Designing a minibinder for tRNA (guanine-N(1)-)-methyltransferase

This site on tRNA (guanine-N(1)-)-methyltransferase mixes acidic and basic side chains with exposed backbone and small nonpolar patches. A binder must compete with water for the polar groups while fitting the surface between them. Ours is a helical minibinder of 71 residues.

Target: MKIDFLTLFPEMFEGVLGSSILQKAQEKDAVQFQVVNFREYSDNKHNTVDDYPYGGGAGMVLKPQPVFDAVEDLTSKAAAAPRIILVCPQGERFTQKKAEQLAKEEHLLFICGHYEGYDERIREHLVTDEISIGDFVLTGGELPAMMIADSVVRLLPGVLGKEASHIEDSFSTGLLEHPHYTRPADYKGLKVPETLLSGNHAKIEEWRNKESIRRTYLRRPDLLKDHPLTEQQRKWISEWEKE

Starting binder: MTREEVERRIAMYKEVAASLADYVIQMALKGDYESEESTKRNARRVARILVGLEEQRVEVLKEEAEEAERQ

Co-folded model of the target and the binder:
């Protein structure tokens, strides 16, 4: 996969793209990152990228020309058409399912100049996807673009090892993940649940499933609304509703 | 933009459009209407890009025809 970031602050990406799983993904040739300063595409002496809005108002609006020209240049060099992603409050909610969809693409391109205040022609004629990471406003799209990239890249073949390693992740099943325990079995009187120590894989899986449903029921009941539940899961929820 | 580059981009974006159409069908079959509707919005945006590219292609072909008549 190729991922391009259009930004005014390319240095913001160095720590994230050069670290941990994203670094390893690049070393395995699972992803290629490119960070481009689109100020370099400005067509005027002062390399301006924003201006005052028509009709007045507070703040500055990102001009279409440097963004369009940067996308044009990157697309002219591309082997596959990019999904051109604007991170903004107006976008669809970013979810694990959206990450899974984007992980099937060959090329992603993020526009990161402002968080709000884009010339509307950028949104209407250039962008393929508008994505929101939540009901709040940021100073720019760089942080959310890196969050989305992290979530997508970890889904690519060979990045986390086996496909099964992320199938049970929170939201991949549509439920919150079960509790995890590791050695030691007794930490300062704090003990691992006996079921996990039993060596009975069937009981362990039942325990995990029950804990996942219980966590979801208590903390994120909205996730259960459209989730296909088994008869056993329905029985557990019915019991908890009586508590 | 050259004729070859415009036609290359049209072909590339048609592949994205086909992928999105397949995903719409998959989400509809699963009853995931939120993802279906979201993906339809993405497909409309890609279609707008393709319309813009086809208009550019028409202009390139018109320029080529006019140049050939002068020769």
């Amino acid at each position: 996969m190729k991922i391009d970031f259009l930004t005014l602050f390319p240095e913001m990406f160095e720590g994230v793209l050069g670290s941990s799983i994203l670094q390893k993904a690049q070393e395995k040739d699972a992803v290629q990152f490119q960070v481009v300063n689109f100020r370099e595409y400005s067509d005027n002496k002062h390399n301006t990228v924003d201006d005052y809005p028509y009709g007045g108002g507070a703040g500055m609006v990102l001009k279409p020309q440097p963004v369009f020209d940067a996308v044009e240049d990157l697309t002219s060099k591309a082997a596959a058409a990019p999904r051109i992603i604007l991170v903004c409050p107006q976008g669809e909610r970013f979810t694990q399912k959206k990450a899974e969809q984007l992980a099937k693409e060959e090329h992603l391109l993020f526009i990161c100049g402002h968080y709000e205040g884009y010339d509307e022609r950028i949104r209407e004629h250039l962008v393929t996807d508008e994505i929101s990471i939540g009901d709040f406003v940021l100073t720019g799209g760089e942080l959310p673009a890196m969050m989305i990239a992290d979530s997508v890249v970890r889904l690519l073949p060979g990045v986390l090892g086996k496909e099964a390693s992320h199938i049970e992740d929170s939201f991949s099943t549509g439920l919150l993940e079960h509790p995890h325990y590791t050695r030691p079995a007794d930490y300062k009187g704090l003990k691992v649940p006996e079921t996990l120590l039993s060596g009975n894989h069937a009981k362990i899986e039942e325990w995990r499933n029950k804990e996942s449903i219980r966590r979801t029921y208590l903390r994120r009941p909205d996730l259960l609304k459209d989730h296909p539940l088994t008869e056993q899961q329905r029985k557990w929820i019915s019991e908890w509703e009586k508590e | 933009m050259t004729r070859e580059e415009v036609e290359r981009r049209i072909a590339m974006y048609k592949e994205v459009a086909a992928s999105l159409a397949d995903y719409v069908i998959q989400m509809a079959l699963k009853g995931d209407y939120e993802s279906e509707e979201s993906t339809k919005r993405n497909a409309r945006r890609v279609a707008r890009i393709l319309v813009g590219l086809e208009e550019q292609r028409v202009e390139v072909l018109k320029e080529e025809a006019e140049e050939a008549e002068r020769q």

All structures and binding changes here are computed, not measured. Each step mutates the incumbent, the best design so far. Mutated residues are always the binder's, and the partners they touch are the target's.

Step 1. Which way does predicted affinity move with V24T+G52W? Neither V24 in helix 1 nor G52 in helix 2 steadily touches the target.

Result: Sharply upward, and this becomes the incumbent. W52 packs against H125, while T24 makes no steady contact. The binder's R8 trades backbone hydrogen bonds for a salt bridge to target E72 and packing on S76. A large aromatic ring plausibly covers surface that glycine left bare, though neither mutation is tested alone.

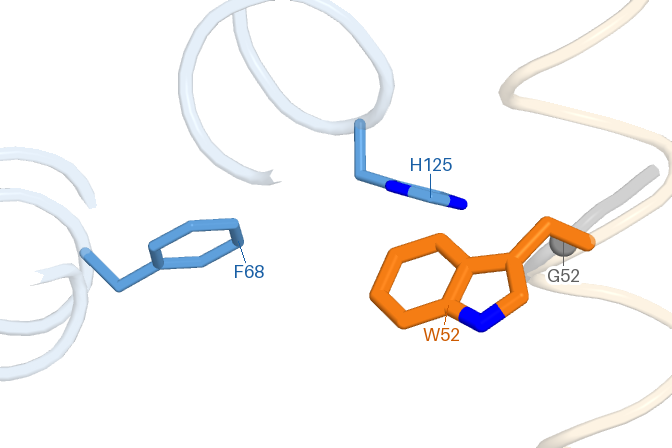
G52W near target F68 and H125, with the old binder overlaid on the new pose (old side chain gray, new orange, target blue). Dashes in these pictures mark polar contacts in a single prediction; the text goes by what most predictions agree on, which may be fewer bonds.

Step 2. Does Y23I+R45D damage the interface? Y23 in helix 1 rests on Q101. R45 in helix 2 forms a salt bridge with E130, hydrogen-bonds to the R123 backbone and packs on T128.

Result: Yes, predicted binding suffers badly, and no reliable pose emerges. Aspartate would bring negative charge toward E130, a likely liability, though Y23I may contribute.

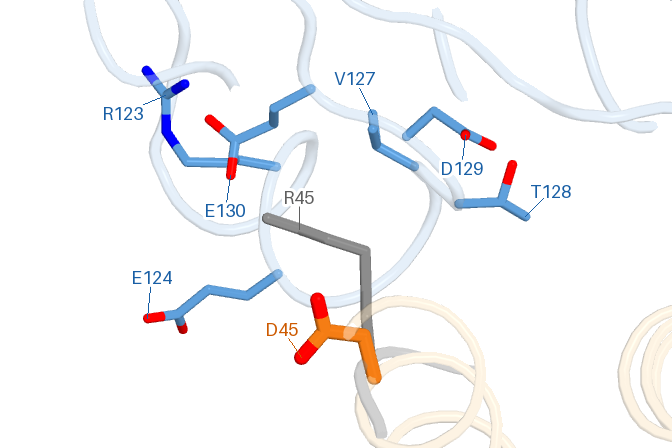
R45D overlaid on the incumbent's pose, near target R123, T128 and E130.

Step 3. Would S35D+R41W make the binder better? In helix 2, S35 grazes K97 and R41 forms a salt bridge with E92.

Result: Probably not; it is predicted to be much worse. D35 still only grazes K97, W41 finds no steady partner, and binder D32 stops packing on K97. Losing the positive charge facing E92 is a plausible cause.

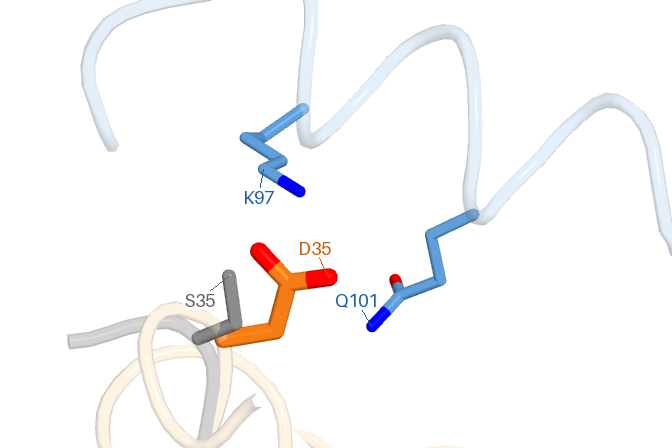
S35D near target K97 and Q101.

Step 4. True or false: R8H+E34D changes binding very little. R8 in helix 1 pairs with E72 and packs on S76; E34 in helix 2 brushes K97.

Result: False; predicted binding deteriorates. H8 packs on T75, and D34 has no steady contact. Shorter and mostly neutral, histidine probably cannot replace arginine's salt bridge.

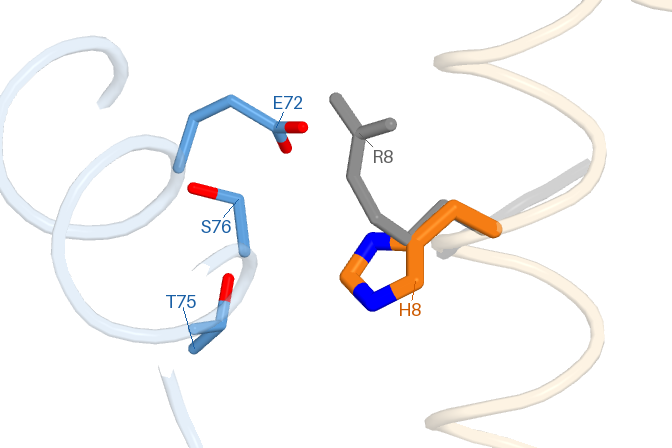
R8H near target E72, T75 and S76.

Step 5. Does Y13H+R45S retain less affinity than the incumbent? Y13 in helix 1 hydrogen-bonds to the L126 backbone and packs on T128, while R45 engages R123, T128 and E130.

Result: Yes, far less is predicted, with no dependable pose. Both replacements are shorter, so both may fall short of this stretch of the target.

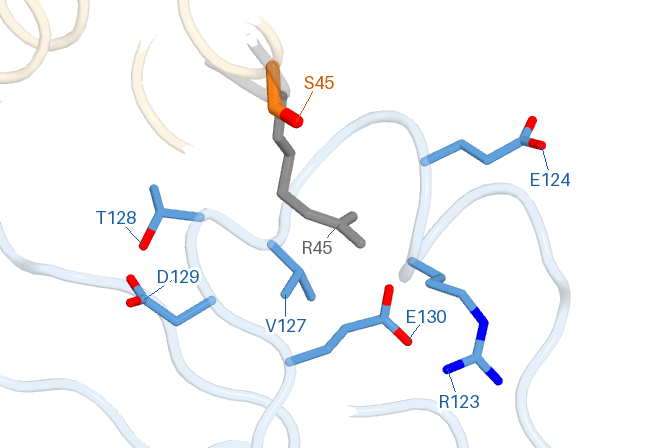
R45S overlaid on the incumbent's pose, near target R123, T128 and E130.

Step 6. Where does affinity go with R9Q+I49Y? R9 in helix 1 forms a salt bridge with E72, and I49 in helix 2 packs against H125 and L126.

Result: Steeply downward in the prediction, and the binder's placement is uncertain. Glutamine gives up the charge, and tyrosine may fit poorly where isoleucine sat.

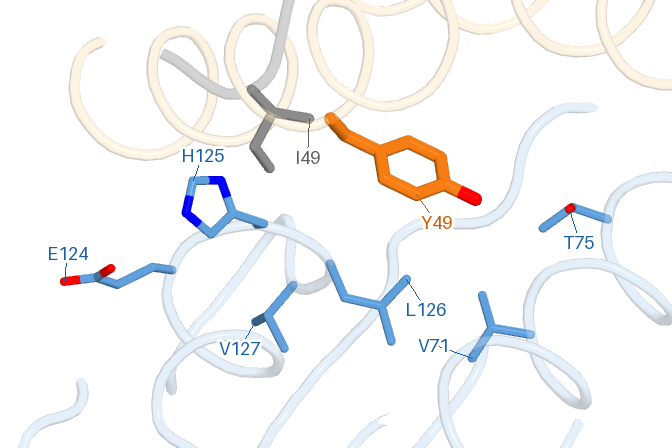
I49Y near target H125 and L126.

Step 7. Is R41I+N42T+R45H harmful to the interface? These helix 2 residues normally engage E92, D129 and E130 respectively, N42 through a hydrogen bond.

Result: Yes, binding is expected to suffer greatly, and no convincing pose is found. Stripping arginines and an amide from opposite these acidic residues probably undoes their pairing, but the blame cannot be divided.

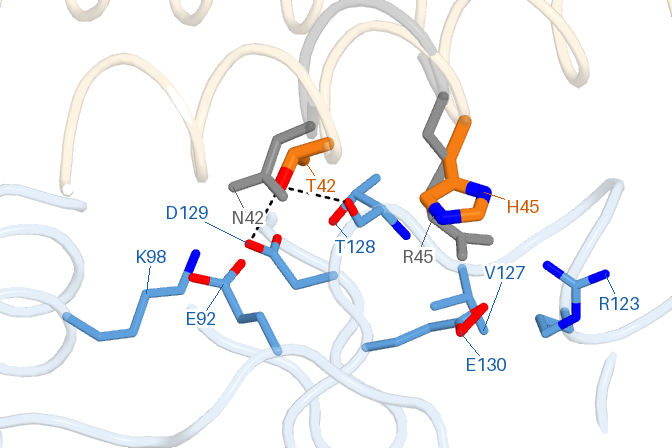
R45H+N42T near target E92, D129 and E130.

Step 8. Would E34M+R41Q+I49L improve the binder? E34 brushes K97, R41 pairs with E92, and I49 lies against H125 and L126.

Result: Probably not; the model rates it far worse and cannot settle on a pose. Leucine keeps the nonpolar character but branches differently. That may matter, though losing the charge at 41 could suffice.

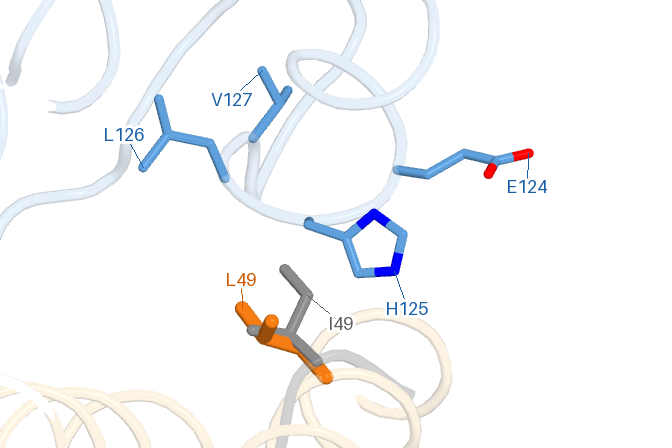
I49L overlaid on the incumbent's pose, near target H125 and L126.

Step 9. True or false: D32W+I49R leaves binding much as it is. D32, in the loop between the helices, forms a salt bridge with K97; I49 covers H125 and L126.

Result: False; predicted binding deteriorates severely, without a trustworthy pose. Tryptophan cannot supply the negative charge, and arginine probably suits the packing at L126 poorly.

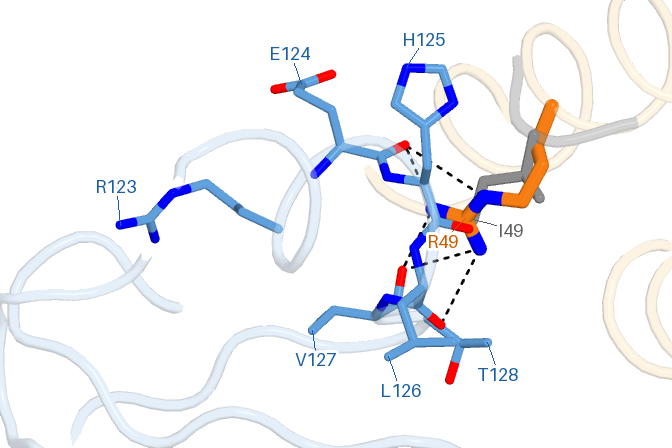
I49R near target H125 and L126.

Step 10. Does M12H+D32S+I49M hold less affinity than the incumbent? M12 in helix 1 packs on T75, A81 and P82, D32 pairs with K97, and I49 touches H125 and L126.

Result: Yes, much less is expected, and the pose is unresolved. Polar histidine may suit the alanine and proline patch poorly, though the lost aspartate and reshaped position 49 are also candidates.

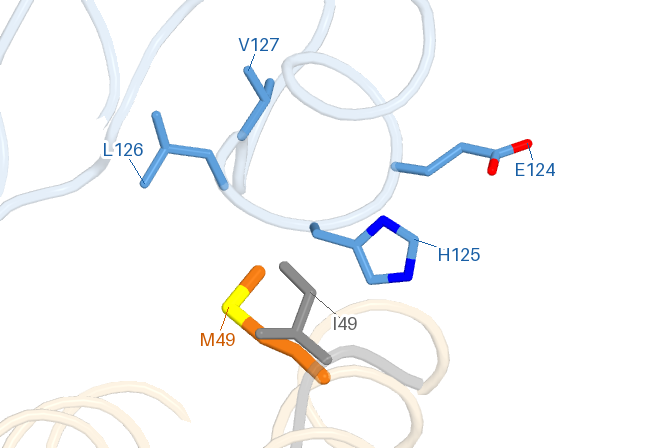
I49M overlaid on the incumbent's pose, near target H125 and L126.

Step 11. Which direction does affinity take with D32G+N42D? D32 pairs with K97, and N42 hydrogen-bonds to D129.

Result: Far downward, by prediction, with no reliable pose. Aspartate at 42 lacks asparagine's donor group and may repel D129, while glycine removes the partner for K97.

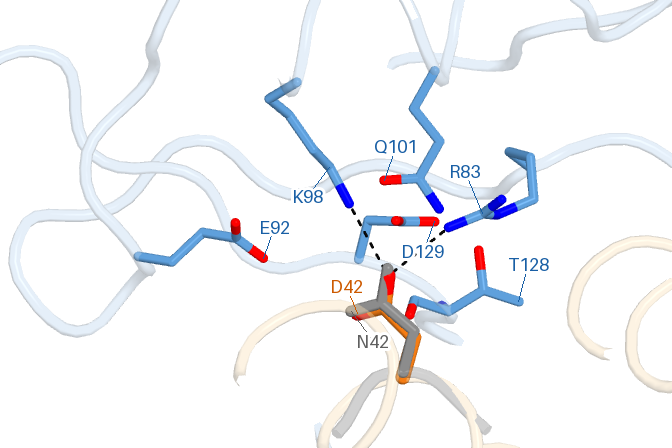
N42D near target K98, T128 and D129.

Step 12. Would R9W+V16L+R45Y damage the interface? R9 pairs with E72 and R45 with E130, while V16 in helix 1 lightly touches A81, P82, R83 and T128.

Result: Yes, modelled binding suffers heavily, and no clear placement survives. Aromatic bulk seems a poor substitute for positive charge here; the effect of V16L is unknown.

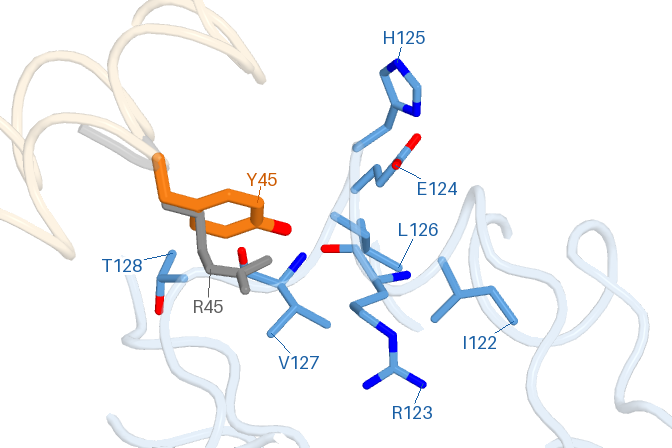
R45Y overlaid on the incumbent's pose, near target R123, V127 and T128.

Step 13. Does R8Q+V46A make a better binder? R8 engages E72 and S76, and V46 in helix 2 packs on T128.

Result: Probably not; it looks much worse in the model, which yields no firm pose. Like histidine earlier, glutamine lacks arginine's charge and reach, and alanine may leave a gap over T128.

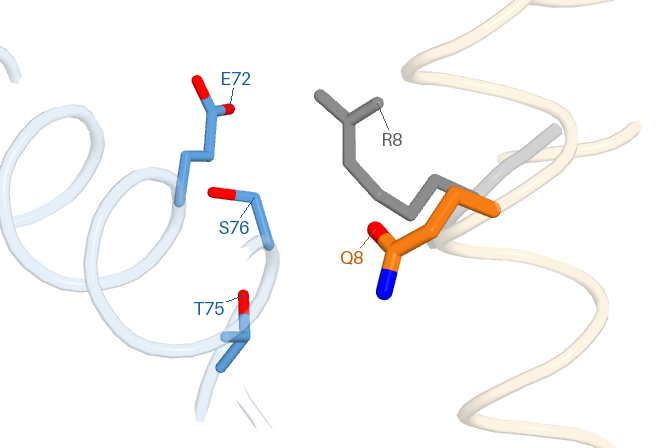
R8Q near target E72, T75 and S76.

Step 14. True or false: E5Q+M27A+T39N makes little difference to binding. In helix 1, E5 sits against the similarly charged E72 and M27 has no steady partner. T39 in helix 2 hydrogen-bonds to Q101.

Result: False; predicted binding improves, giving a new incumbent. Q5 still packs on E72, A27 has no steady contact, and N39 only skims Q101. Binder Y23 shifts from Q101 to E105, K30 comes near target K104, and E15 and S19 lose hydrogen bonds. Relief of repulsion at E72 is a likely explanation, though it is not isolated.

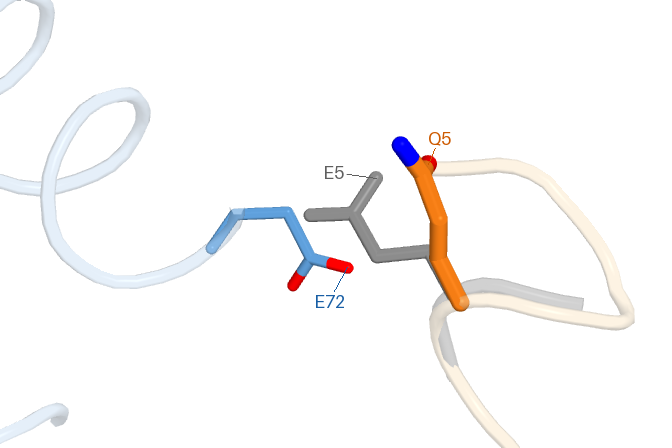
E5Q beside target E72.

Step 15. Does D32N+R45T keep less affinity than the incumbent? D32 pairs with K97, while R45 bridges to E130, bonds to the R123 backbone and packs on V127 and T128.

Result: Yes, far less in the prediction. N32 still packs on K97 but without a salt bridge, T45 merely grazes V127 and T128, and binder I49 loses L126. The missing charge pairs and threonine's short reach probably explain the drop.

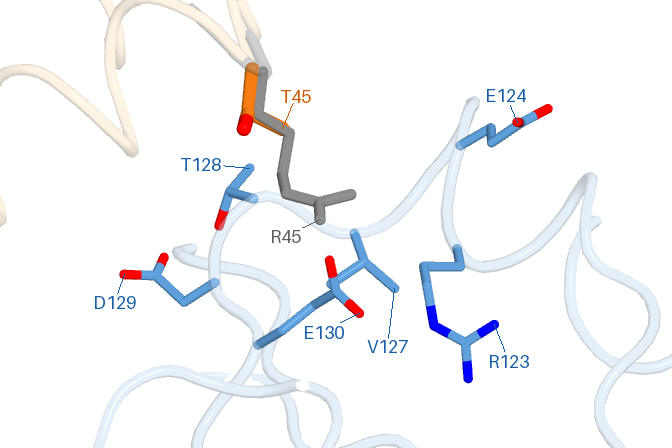
R45T near target V127, T128 and E130.

Step 16. Which way does affinity move with E15K+R41K? E15 in helix 1 packs on A81, and R41 pairs with E92.

Result: Nowhere much; predicted affinity stays about level, and the incumbent remains. K15 still packs on A81, while K41 hardly reaches E92. Of the replacements tried at 41, only lysine stays positive, suggesting that nearby charge matters more than a tight salt bridge.

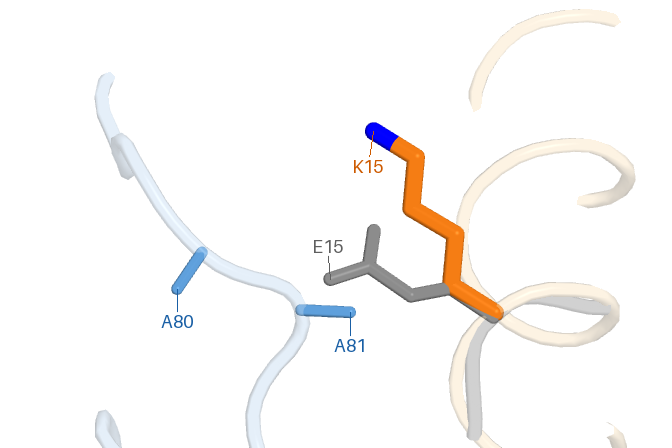
E15K near target A80 and A81.

Step 17. Does Y23K+K30D harm the interface? In helix 1, Y23 packs on K104 and E105 and hydrogen-bonds to E105, while K30 lies near the similarly charged K104.

Result: No, it is predicted to benefit binding and becomes the incumbent. K23 forms a salt bridge with E105, and D30 makes no steady contact. Binder E15 regains a hydrogen bond to the A81 backbone, and E34 gains one to T95. The new charge pair and the removed repulsion may both help.

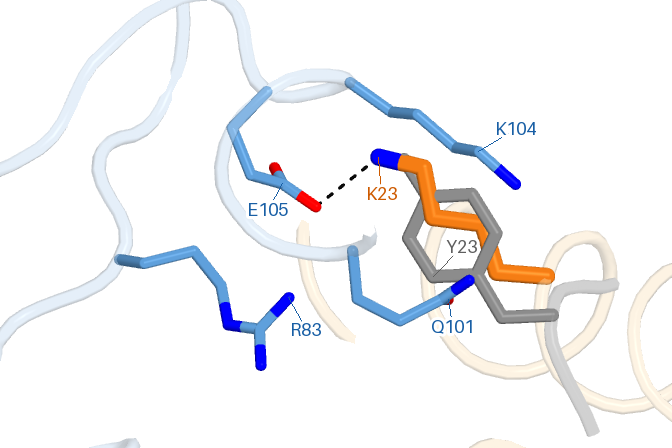
Y23K near target Q101, K104 and E105.

The best design overall carries E5Q+Y23K+V24T+M27A+K30D+T39N+G52W, from steps 1, 14 and 17. It is predicted to bind far better than the start, and its modelled interface is confident.

Final binder: MTREQVERRIAMYKEVAASLADKTIQAALDGDYESEESNKRNARRVARILVWLEEQRVEVLKEEAEEAERQ

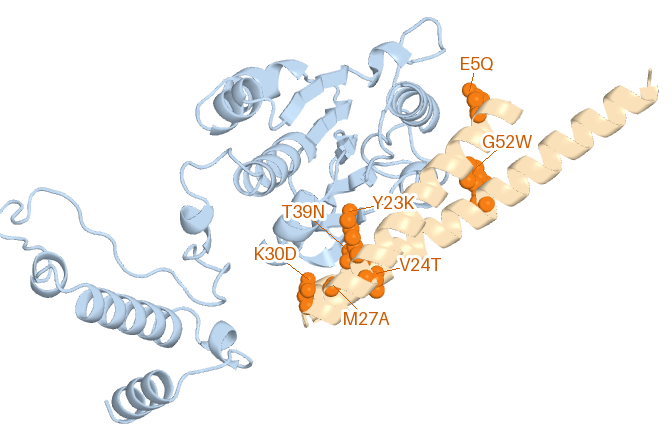
The final complex, with the target pale blue, the binder pale orange and side chains that differ from the start as orange spheres.

What does this target want? Because the mutations came in groups, individual preferences are inferences. The predictions favor positive side chains facing its acidic residues: arginines at binder positions 8 and 9 for E72, lysine at 23 for E105, arginine or lysine at 41 for E92, and arginine at 45 for E130 and the R123 backbone. They also favor aspartate at 32 beside K97 and asparagine at 42 for D129.

For packing, they favor binder M12 against T75, A81 and P82, Y13 and V46 against T128, I49 against H125 and L126, and W52 on H125. They argue against shortening or neutralizing R45, replacing I49 even with similar nonpolar residues, and placing like charges together, as with an acid near target E72 or D129 or a lysine near K104.